# Side-chain changes in a minibinder against a tail fiber protein

The site on this tail fiber protein poses a problem of mixed chemistry. Isoleucines and leucines lie among acidic side chains and loop backbone, so a binder must cover nonpolar surface while accommodating the polar groups beside it. The structures and effects described here are computed predictions, and no binding was measured.

Target sequence: MGRSISSPTESRATVAVNSAHQAASGEILLLDTSAGSEFTVTLPLNPRPGDRLNFIDAAGTAGTTKVIVARNGQKIANIEDDLDIDIKNTSLELYYTGTSYGWSILSN

Starting binder sequence: GESLLEMLLRKIREASKGESDFSPYEALNIYKKMIKEGLLPSPELLERLAEAIKNMPQGENVIDYIKKNQ

Structure prediction before any mutation:
Amino acid sequence: MGRSISSPTESRATVAVNSAHQAASGEILLLDTSAGSEFTVTLPLNPRPGDRLNFIDAAGTAGTTKVIVARNGQKIANIEDDLDIDIKNTSLELYYTGTSYGWSILSN
Amino acid sequence: GESLLEMLLRKIREASKGESDFSPYEALNIYKKMIKEGLLPSPELLERLAEAIKNMPQGENVIDYIKKNQ
């Protein structure tokens, strides 16, 4: 284990998203499709192992109108396809593991 | 390489034995890809998947989704 660094000000950007969005590493995305149009969140182009993003269906409308997570050249859970967030109240984390398997899907 | 069916079966086995920290959304992702490719998982396979994920966070949401789309 490397040296532990405590940061009382560690923060991740919490971003309200209701239209097409280019995600940056570390963002917590509060998704809102209540306006009735699907939109795409594009994953970072050049992720590094350990990068993470969280997706929360904050409006509770993903089951009616989905969000497309565009993989931007990486695999998601070892599959070369984009991820649809289309279940009401979805809460998930994408954690980048490297080019072999891409983004792992974690639930919290 | 490993087929989508083999991937799904492997994940079910790992979840059932506690050998892997995977999300029900990972299983859903495989399922959706199978559907896109015209591969229809058997009812028995879907029941095994449901049993494997039912106690995971949001597992019942994924199970409900799959049942509605059968």

The 70-residue binder meets the site mainly through helix 2, with additions from loops and helix 4. Every change is to the binder, and each variant is built on and compared with the best design so far. Residues numbered above 70 are the target's, and the rest are the binder's unless stated.

Variant 1. Met7→Ile, Tyr25→Trp and Leu28→Tyr together are expected to hurt. In helix 2, Tyr25 had rested on target Ile87, Thr90 and Leu92, and Leu28 on Ile87, while Met7 in helix 1 only grazed the target. No reliable complex is now predicted. Larger rings may crowd the Ile87 patch, but no single change can be blamed.

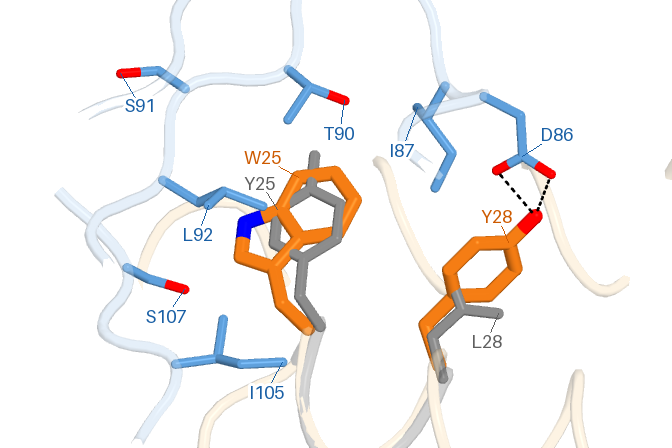
Tyr25→Trp and Leu28→Tyr near target Ile87, Thr90 and Leu92, with old side chains gray, new ones orange and target residues blue. Dashes in these pictures mark polar contacts in a single prediction; some don't hold up in repeat predictions, and the text doesn't count them.

Variant 2. Gln58→His is predicted to be harmless, though no improvement. The loop glutamine lay against target Ser91 and hydrogen-bonded to its backbone, whereas histidine only brushes that region. The bond appears dispensable, and the starting design is kept.

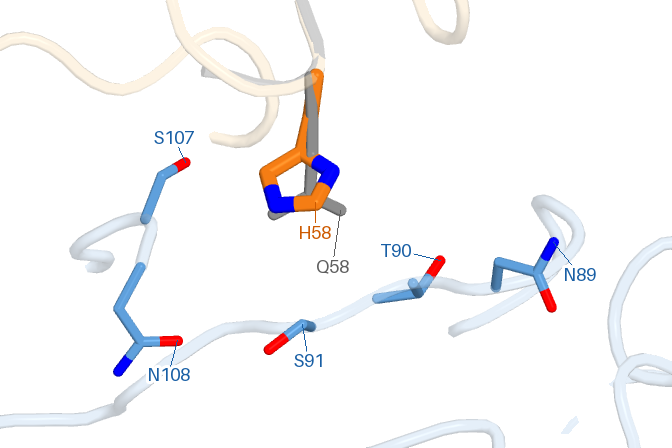
Gln58→His near target Asn89, Ser91, Ser107 and Asn108.

Variant 3. Val62→Lys, in helix 4, is expected to make little difference. The longer side chain lies against target Ile87, which valine scarcely reached. Contacts at Ser23, Tyr25 and Gln58 shift without net benefit, and the change is not retained.

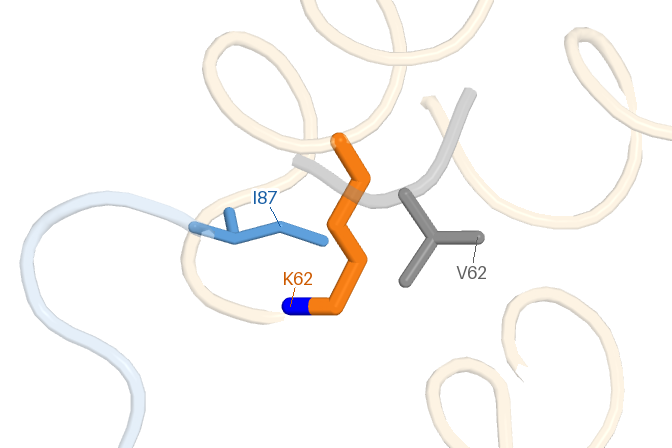
Val62→Lys beside target Ile87.

Variant 4. Combining Asn61→Asp, Val62→Ile and Tyr65→Phe in helix 4 is predicted to be about neutral. Position 61 stays marginal, and Ile62 gains contact with target Ile87. Phe65 touches Asp86 and Ile87 but lacks the hydroxyl that bonded to Asp86. Gains and losses may cancel, and the starting design stands.

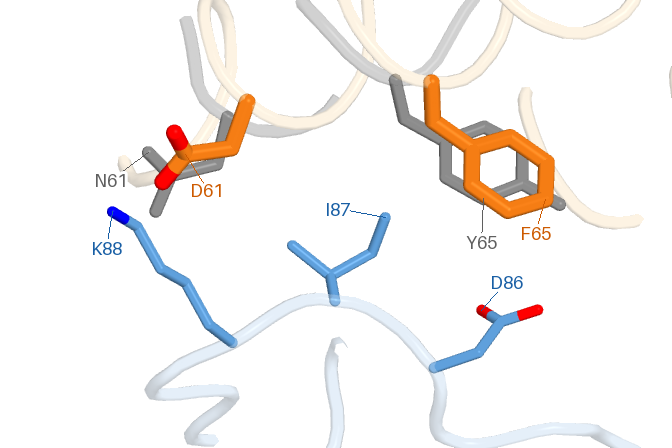
Tyr65→Phe and Asn61→Asp near target Asp86, Ile87 and Lys88.

Variant 5. Tyr65→Lys is expected to help. Like tyrosine, lysine lies on target Ile87, but it also rests against Asp86 and hydrogen-bonds to that residue's backbone. Elsewhere, Lys32 gains a salt bridge to Asp84, Lys33 loses one to Asp81, and Gln58 switches backbone partners. A flexible, positive side chain plausibly suits this acidic edge, although the benefit may be indirect. This becomes the best design so far.

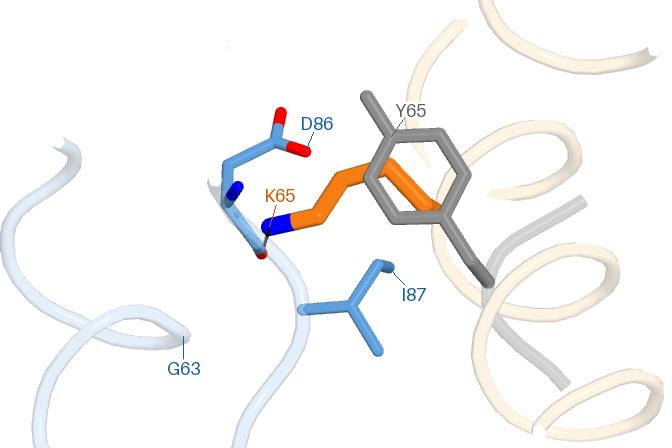
Tyr65→Lys near target Asp86 and Ile87.

Variant 6. A large benefit is predicted for Tyr25→Met, Asn29→Leu and Gln58→Asn. Met25 keeps target Ile87 and Leu92 covered but gives up tyrosine's hydrogen bond to Thr90. Leu29, in helix 2, trades a bond to the Ile76 backbone for nonpolar contact spanning Ile76, Ile79 and Leu83. Asn58 stays on Ile87 without glutamine's backbone bonds, and Lys33 gains a bond to the Glu80 backbone. Better matching of nonpolar surfaces is a likely explanation, though the credit cannot be divided. All three changes are carried forward.

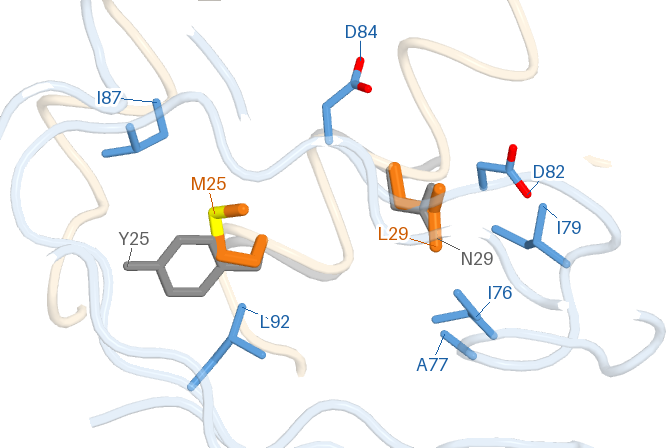
Tyr25→Met and Asn29→Leu with target Ile76, Ile79, Ile87 and Leu92.

Variant 7. Leu29→Gln, Asn61→Asp and Lys65→Tyr are predicted to be harmful as a set. Gln29 bonds to the backbone of target Asp82 and still touches Leu83, but leaves Ile76 and Ile79. Positions 61 and 65 remain on Ile87, while the contact of position 65 with Asp86 disappears, as does the Lys32 salt bridge to Asp84. A polar amide may be a poor substitute for leucine among these nonpolar residues. The set is dropped.

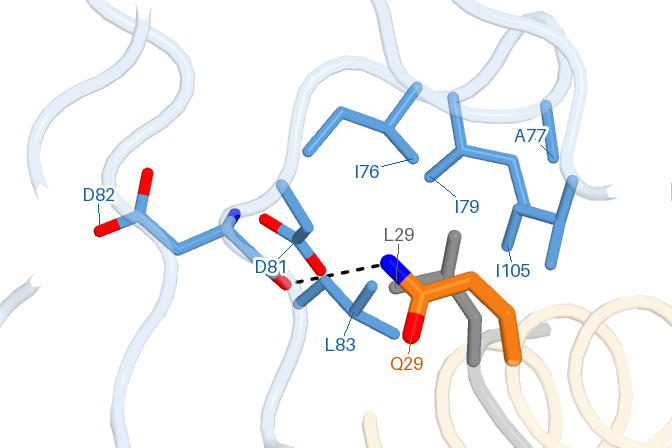
Leu29→Gln near target Ile76, Ile79, Asp82 and Leu83.

Variant 8. Pro41→Ile, Asn61→Asp and Lys65→Tyr are expected to help. Neither residue at loop position 41 makes lasting contact with the target. Asp61 and Tyr65 lie on target Ile87, again without lysine's bond to Asp86. New contacts form between Leu4 and Ile79, Met25 and Thr90, and Lys32 and Asp84, so the binder may seat slightly differently. The helix 4 changes are shared with variant 7, which suggests that Gln29 was costly there, that Ile41 helps indirectly here, or both. This is now the best design so far.

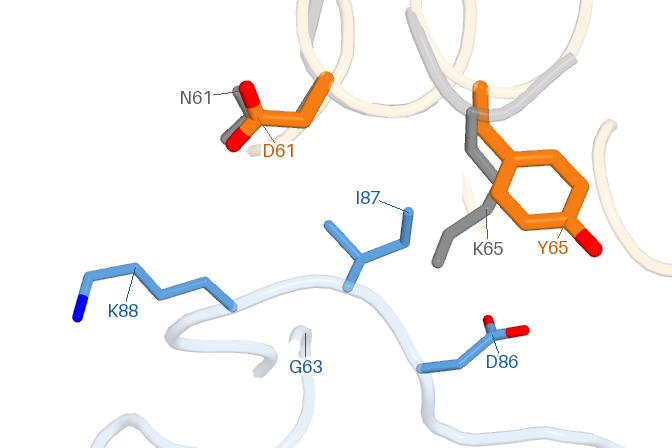
Lys65→Tyr and Asn61→Asp near target Asp86, Ile87 and Lys88.

Variant 9. Leu28→Lys, Ile30→Trp and Lys33→Trp are expected to hurt severely. Leu28 had covered target Ile87 and Ile30 had covered Ile79, while Lys33 lay along Ile79 and Asp81 and bonded to the Glu80 backbone. The binder now has no dependable placement. Charge against Ile87 and bulky rings against the Ile79 loop are both plausible causes.

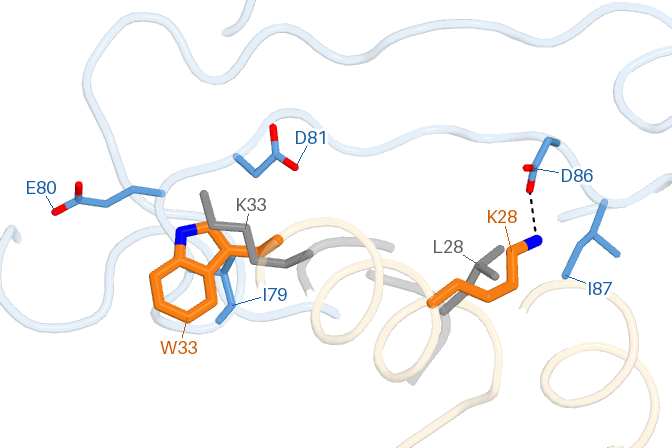
Lys33→Trp and Leu28→Lys near target Ile79, Glu80, Asp81 and Ile87.

Variant 10. Met7→Tyr, Met25→Ser and Lys36→Arg are predicted to be very harmful, leaving the complex uncertain. Met7 had touched target Ile79, and Lys36 had paired with Asp81. Arginine preserves that charge, but serine is probably too short to replace methionine across Ile87, Thr90 and Leu92. The individual effects are unresolved.

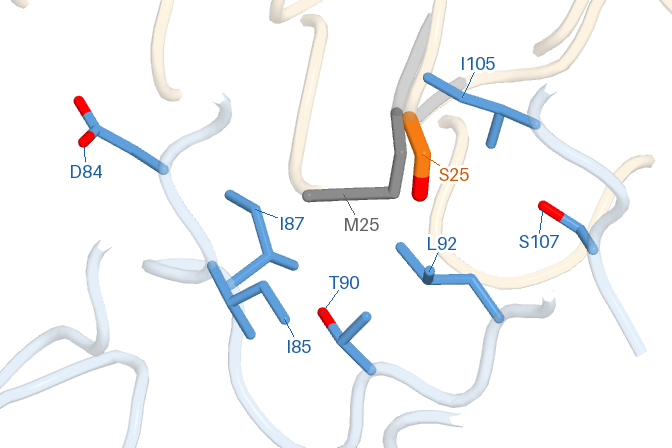
Met25→Ser, with the variant overlaid on the earlier design's pose, near target Ile87, Thr90 and Leu92.

Variant 11. Leu4→Ile, Leu29→Tyr and Asp61→Asn are expected to hurt. Ile4 keeps the helix 1 contact with target Ile79, whereas Asn61 hardly reaches Ile87. Tyr29 touches more of the target than leucine did and bonds to the backbone of Ile76, Ile79 and Asp81. However, Ile30 loses Ile79 and Lys33 no longer rests on Asp81, so the ring may gain its contacts at its neighbors' expense.

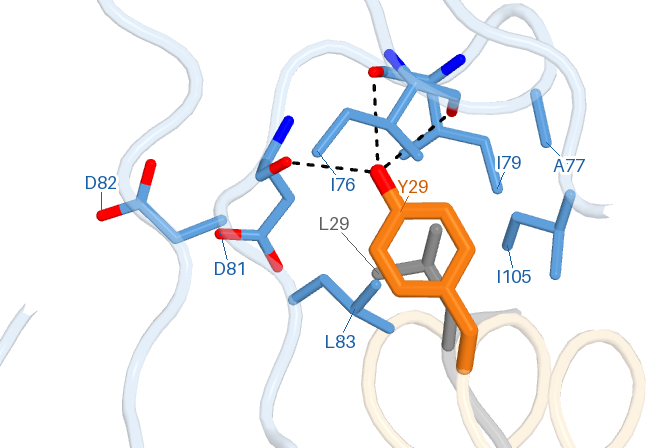
Leu29→Tyr among target Ile76, Ile79, Asp81, Leu83 and Ile105.

Variant 12. On its own, Leu28→Ile is predicted to be harmful. Both isomers sit against target Ile87, so the contacts do not explain the result. Isoleucine branches closer to the backbone and may fit the helix or the interface less well.

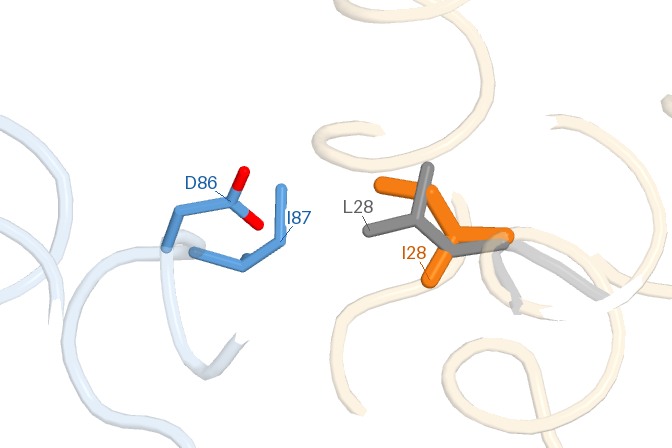
Leu28→Ile beside target Asp86 and Ile87.

Variant 13. Substantial harm is predicted from Glu26→Gln, Leu29→Phe and Tyr65→Ile. Position 26 moves from target Ala77 to Ile105, and Phe29 spreads beyond leucine's patch to Ala77, Asp81, Asp82 and Ile105. Ile65 and Asp61 lose hold of Ile87, and Lys32 no longer rests on Asp84. As in variant 11, a ring at position 29 accompanies losses elsewhere, though the shorter residue at 65 may also contribute.

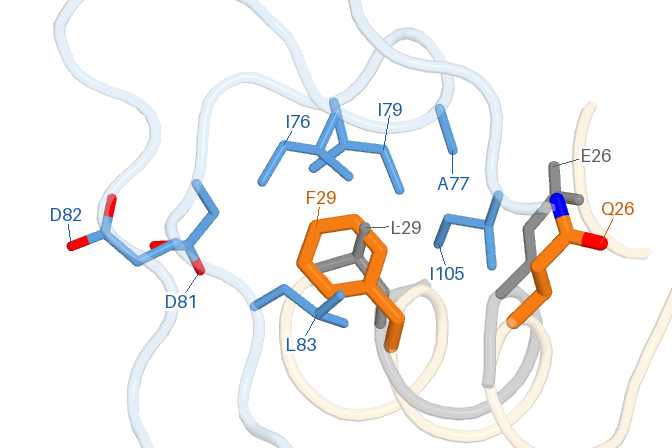
Leu29→Phe and Glu26→Gln near target Ile76, Ala77, Ile79, Leu83 and Ile105.

Variant 14. Ser23→Gly, Ile30→Ala and Lys32→Ser are expected to hurt greatly. The shortened residues lack the groups that hydrogen-bonded to target Ser107, covered Ile79 and formed salt bridges with Asp84 and Asp86, respectively. No trustworthy binding arrangement emerges, perhaps because several supports go at once.

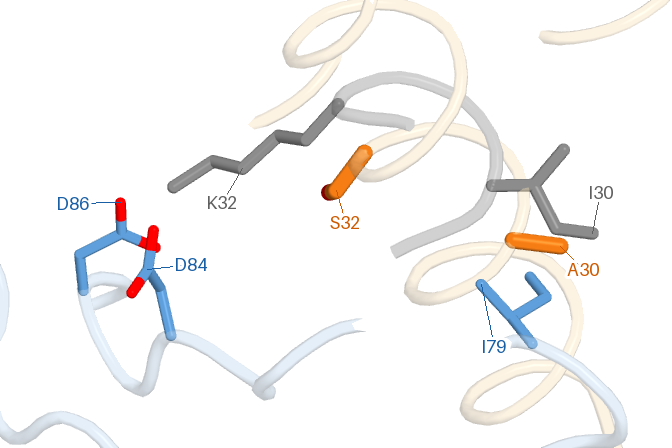
Lys32→Ser and Ile30→Ala, with the variant overlaid on the earlier design's pose, near target Ile79, Asp84 and Asp86.

Variant 15. For Leu29→Gly, Lys32→Trp and Lys33→Pro, the predicted harm is large. The binder adopts a different position, in which Gly29 and Trp32 make no stable contact and Pro33 only grazes target Ser107. Leucine's nonpolar contacts and both lysines' interactions with the acidic stretch are gone. Glycine and proline may also destabilize helix 2.

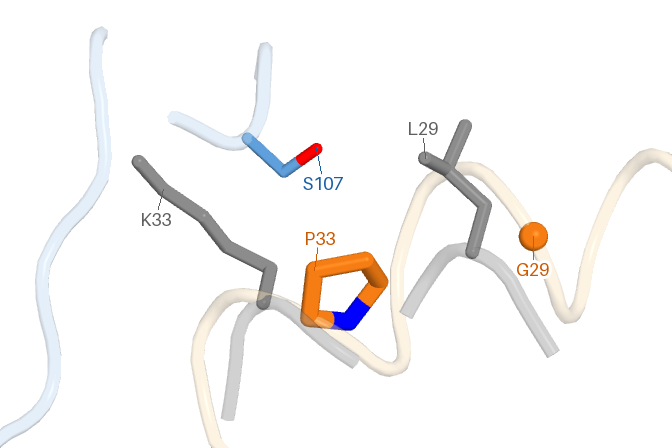
Leu29→Gly and Lys33→Pro, with the old binder overlaid on the new pose, and target Ser107.

Variant 16. Lys36→Asn, Asn58→Glu and Val62→Ile are predicted to be strongly harmful, and the binder cannot be placed with confidence. Lys36 had formed a salt bridge with target Asp81, while Asn58 and Val62 lay on Ile87. Ile62 was tolerated in variant 4, so suspicion falls more on removing positive charge and adding negative charge near an acidic site.

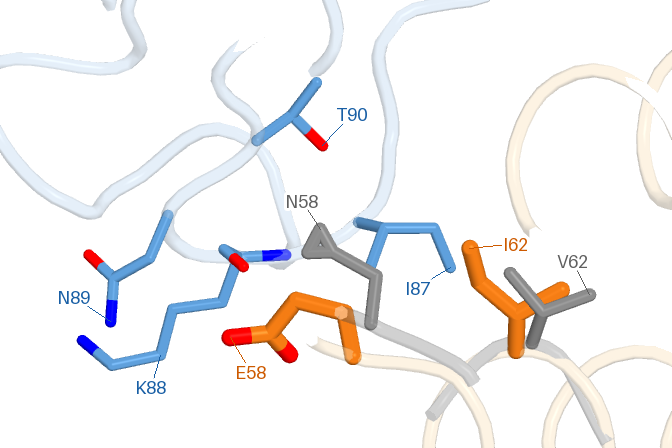
Asn58→Glu and Val62→Ile, with the variant overlaid on the earlier design's pose, near target Ile87, Lys88 and Asn89.

Variant 17. Met25→Ala, Leu29→Asn and Ile35→Lys are expected to hurt badly, with no convincing complex predicted. Met25 and Leu29 had covered the nonpolar patches around target Ile87 and Ile79, which alanine and asparagine probably cover less well. Ile35 had no persistent target contact, so any effect of lysine there may act through the binder's fold.

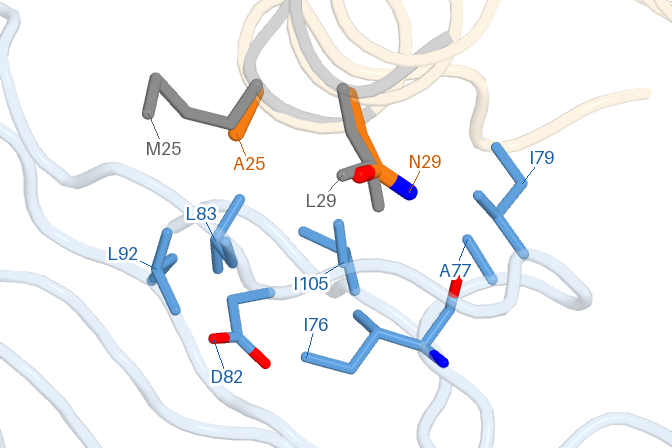
Leu29→Asn and Met25→Ala, with the variant overlaid on the earlier design's pose, near target Ile76, Ile79, Leu83 and Leu92.

The best design overall is variant 8, which is predicted to be far better than the start and has a confidently modelled interface. It carries Tyr25→Met, Asn29→Leu, Pro41→Ile, Gln58→Asn and Asn61→Asp, with position 65 back at tyrosine.

Final binder sequence: GESLLEMLLRKIREASKGESDFSPMEALLIYKKMIKEGLLISPELLERLAEAIKNMPNGEDVIDYIKKNQ

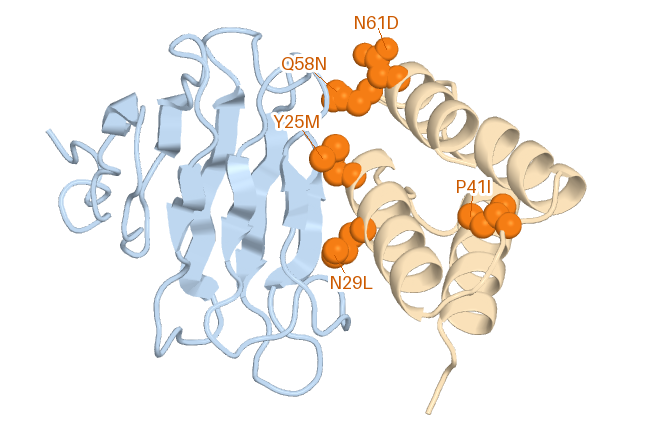
The final complex, with the target pale blue, the binder pale orange and side chains that differ from the start as orange spheres.

For this target, the predictions favor medium-sized nonpolar side chains on helix 2. Met25 and Leu28 cover the Ile87 patch, while Leu29 spans Ile76, Ile79 and Leu83 and Ile30 adds to the cover of Ile79. Lysines at 32, 33 and 36 meet the acidic stretch from Glu80 to Asp86, and Ser23 supplies a hydrogen bond to Ser107. Positions 58, 61, 62 and 65 surround Ile87 and tolerate more variety, with either tyrosine or lysine serving at 65.

The predictions disfavor isoleucine in place of Leu28. Less certainly, because the changes came in groups, they disfavor aromatic or polar replacements for Leu29, very small residues at 25, loss of the helix 2 lysines, and glycine or proline within that helix. Extra contacts at one position are not expected to help when neighboring contacts are lost.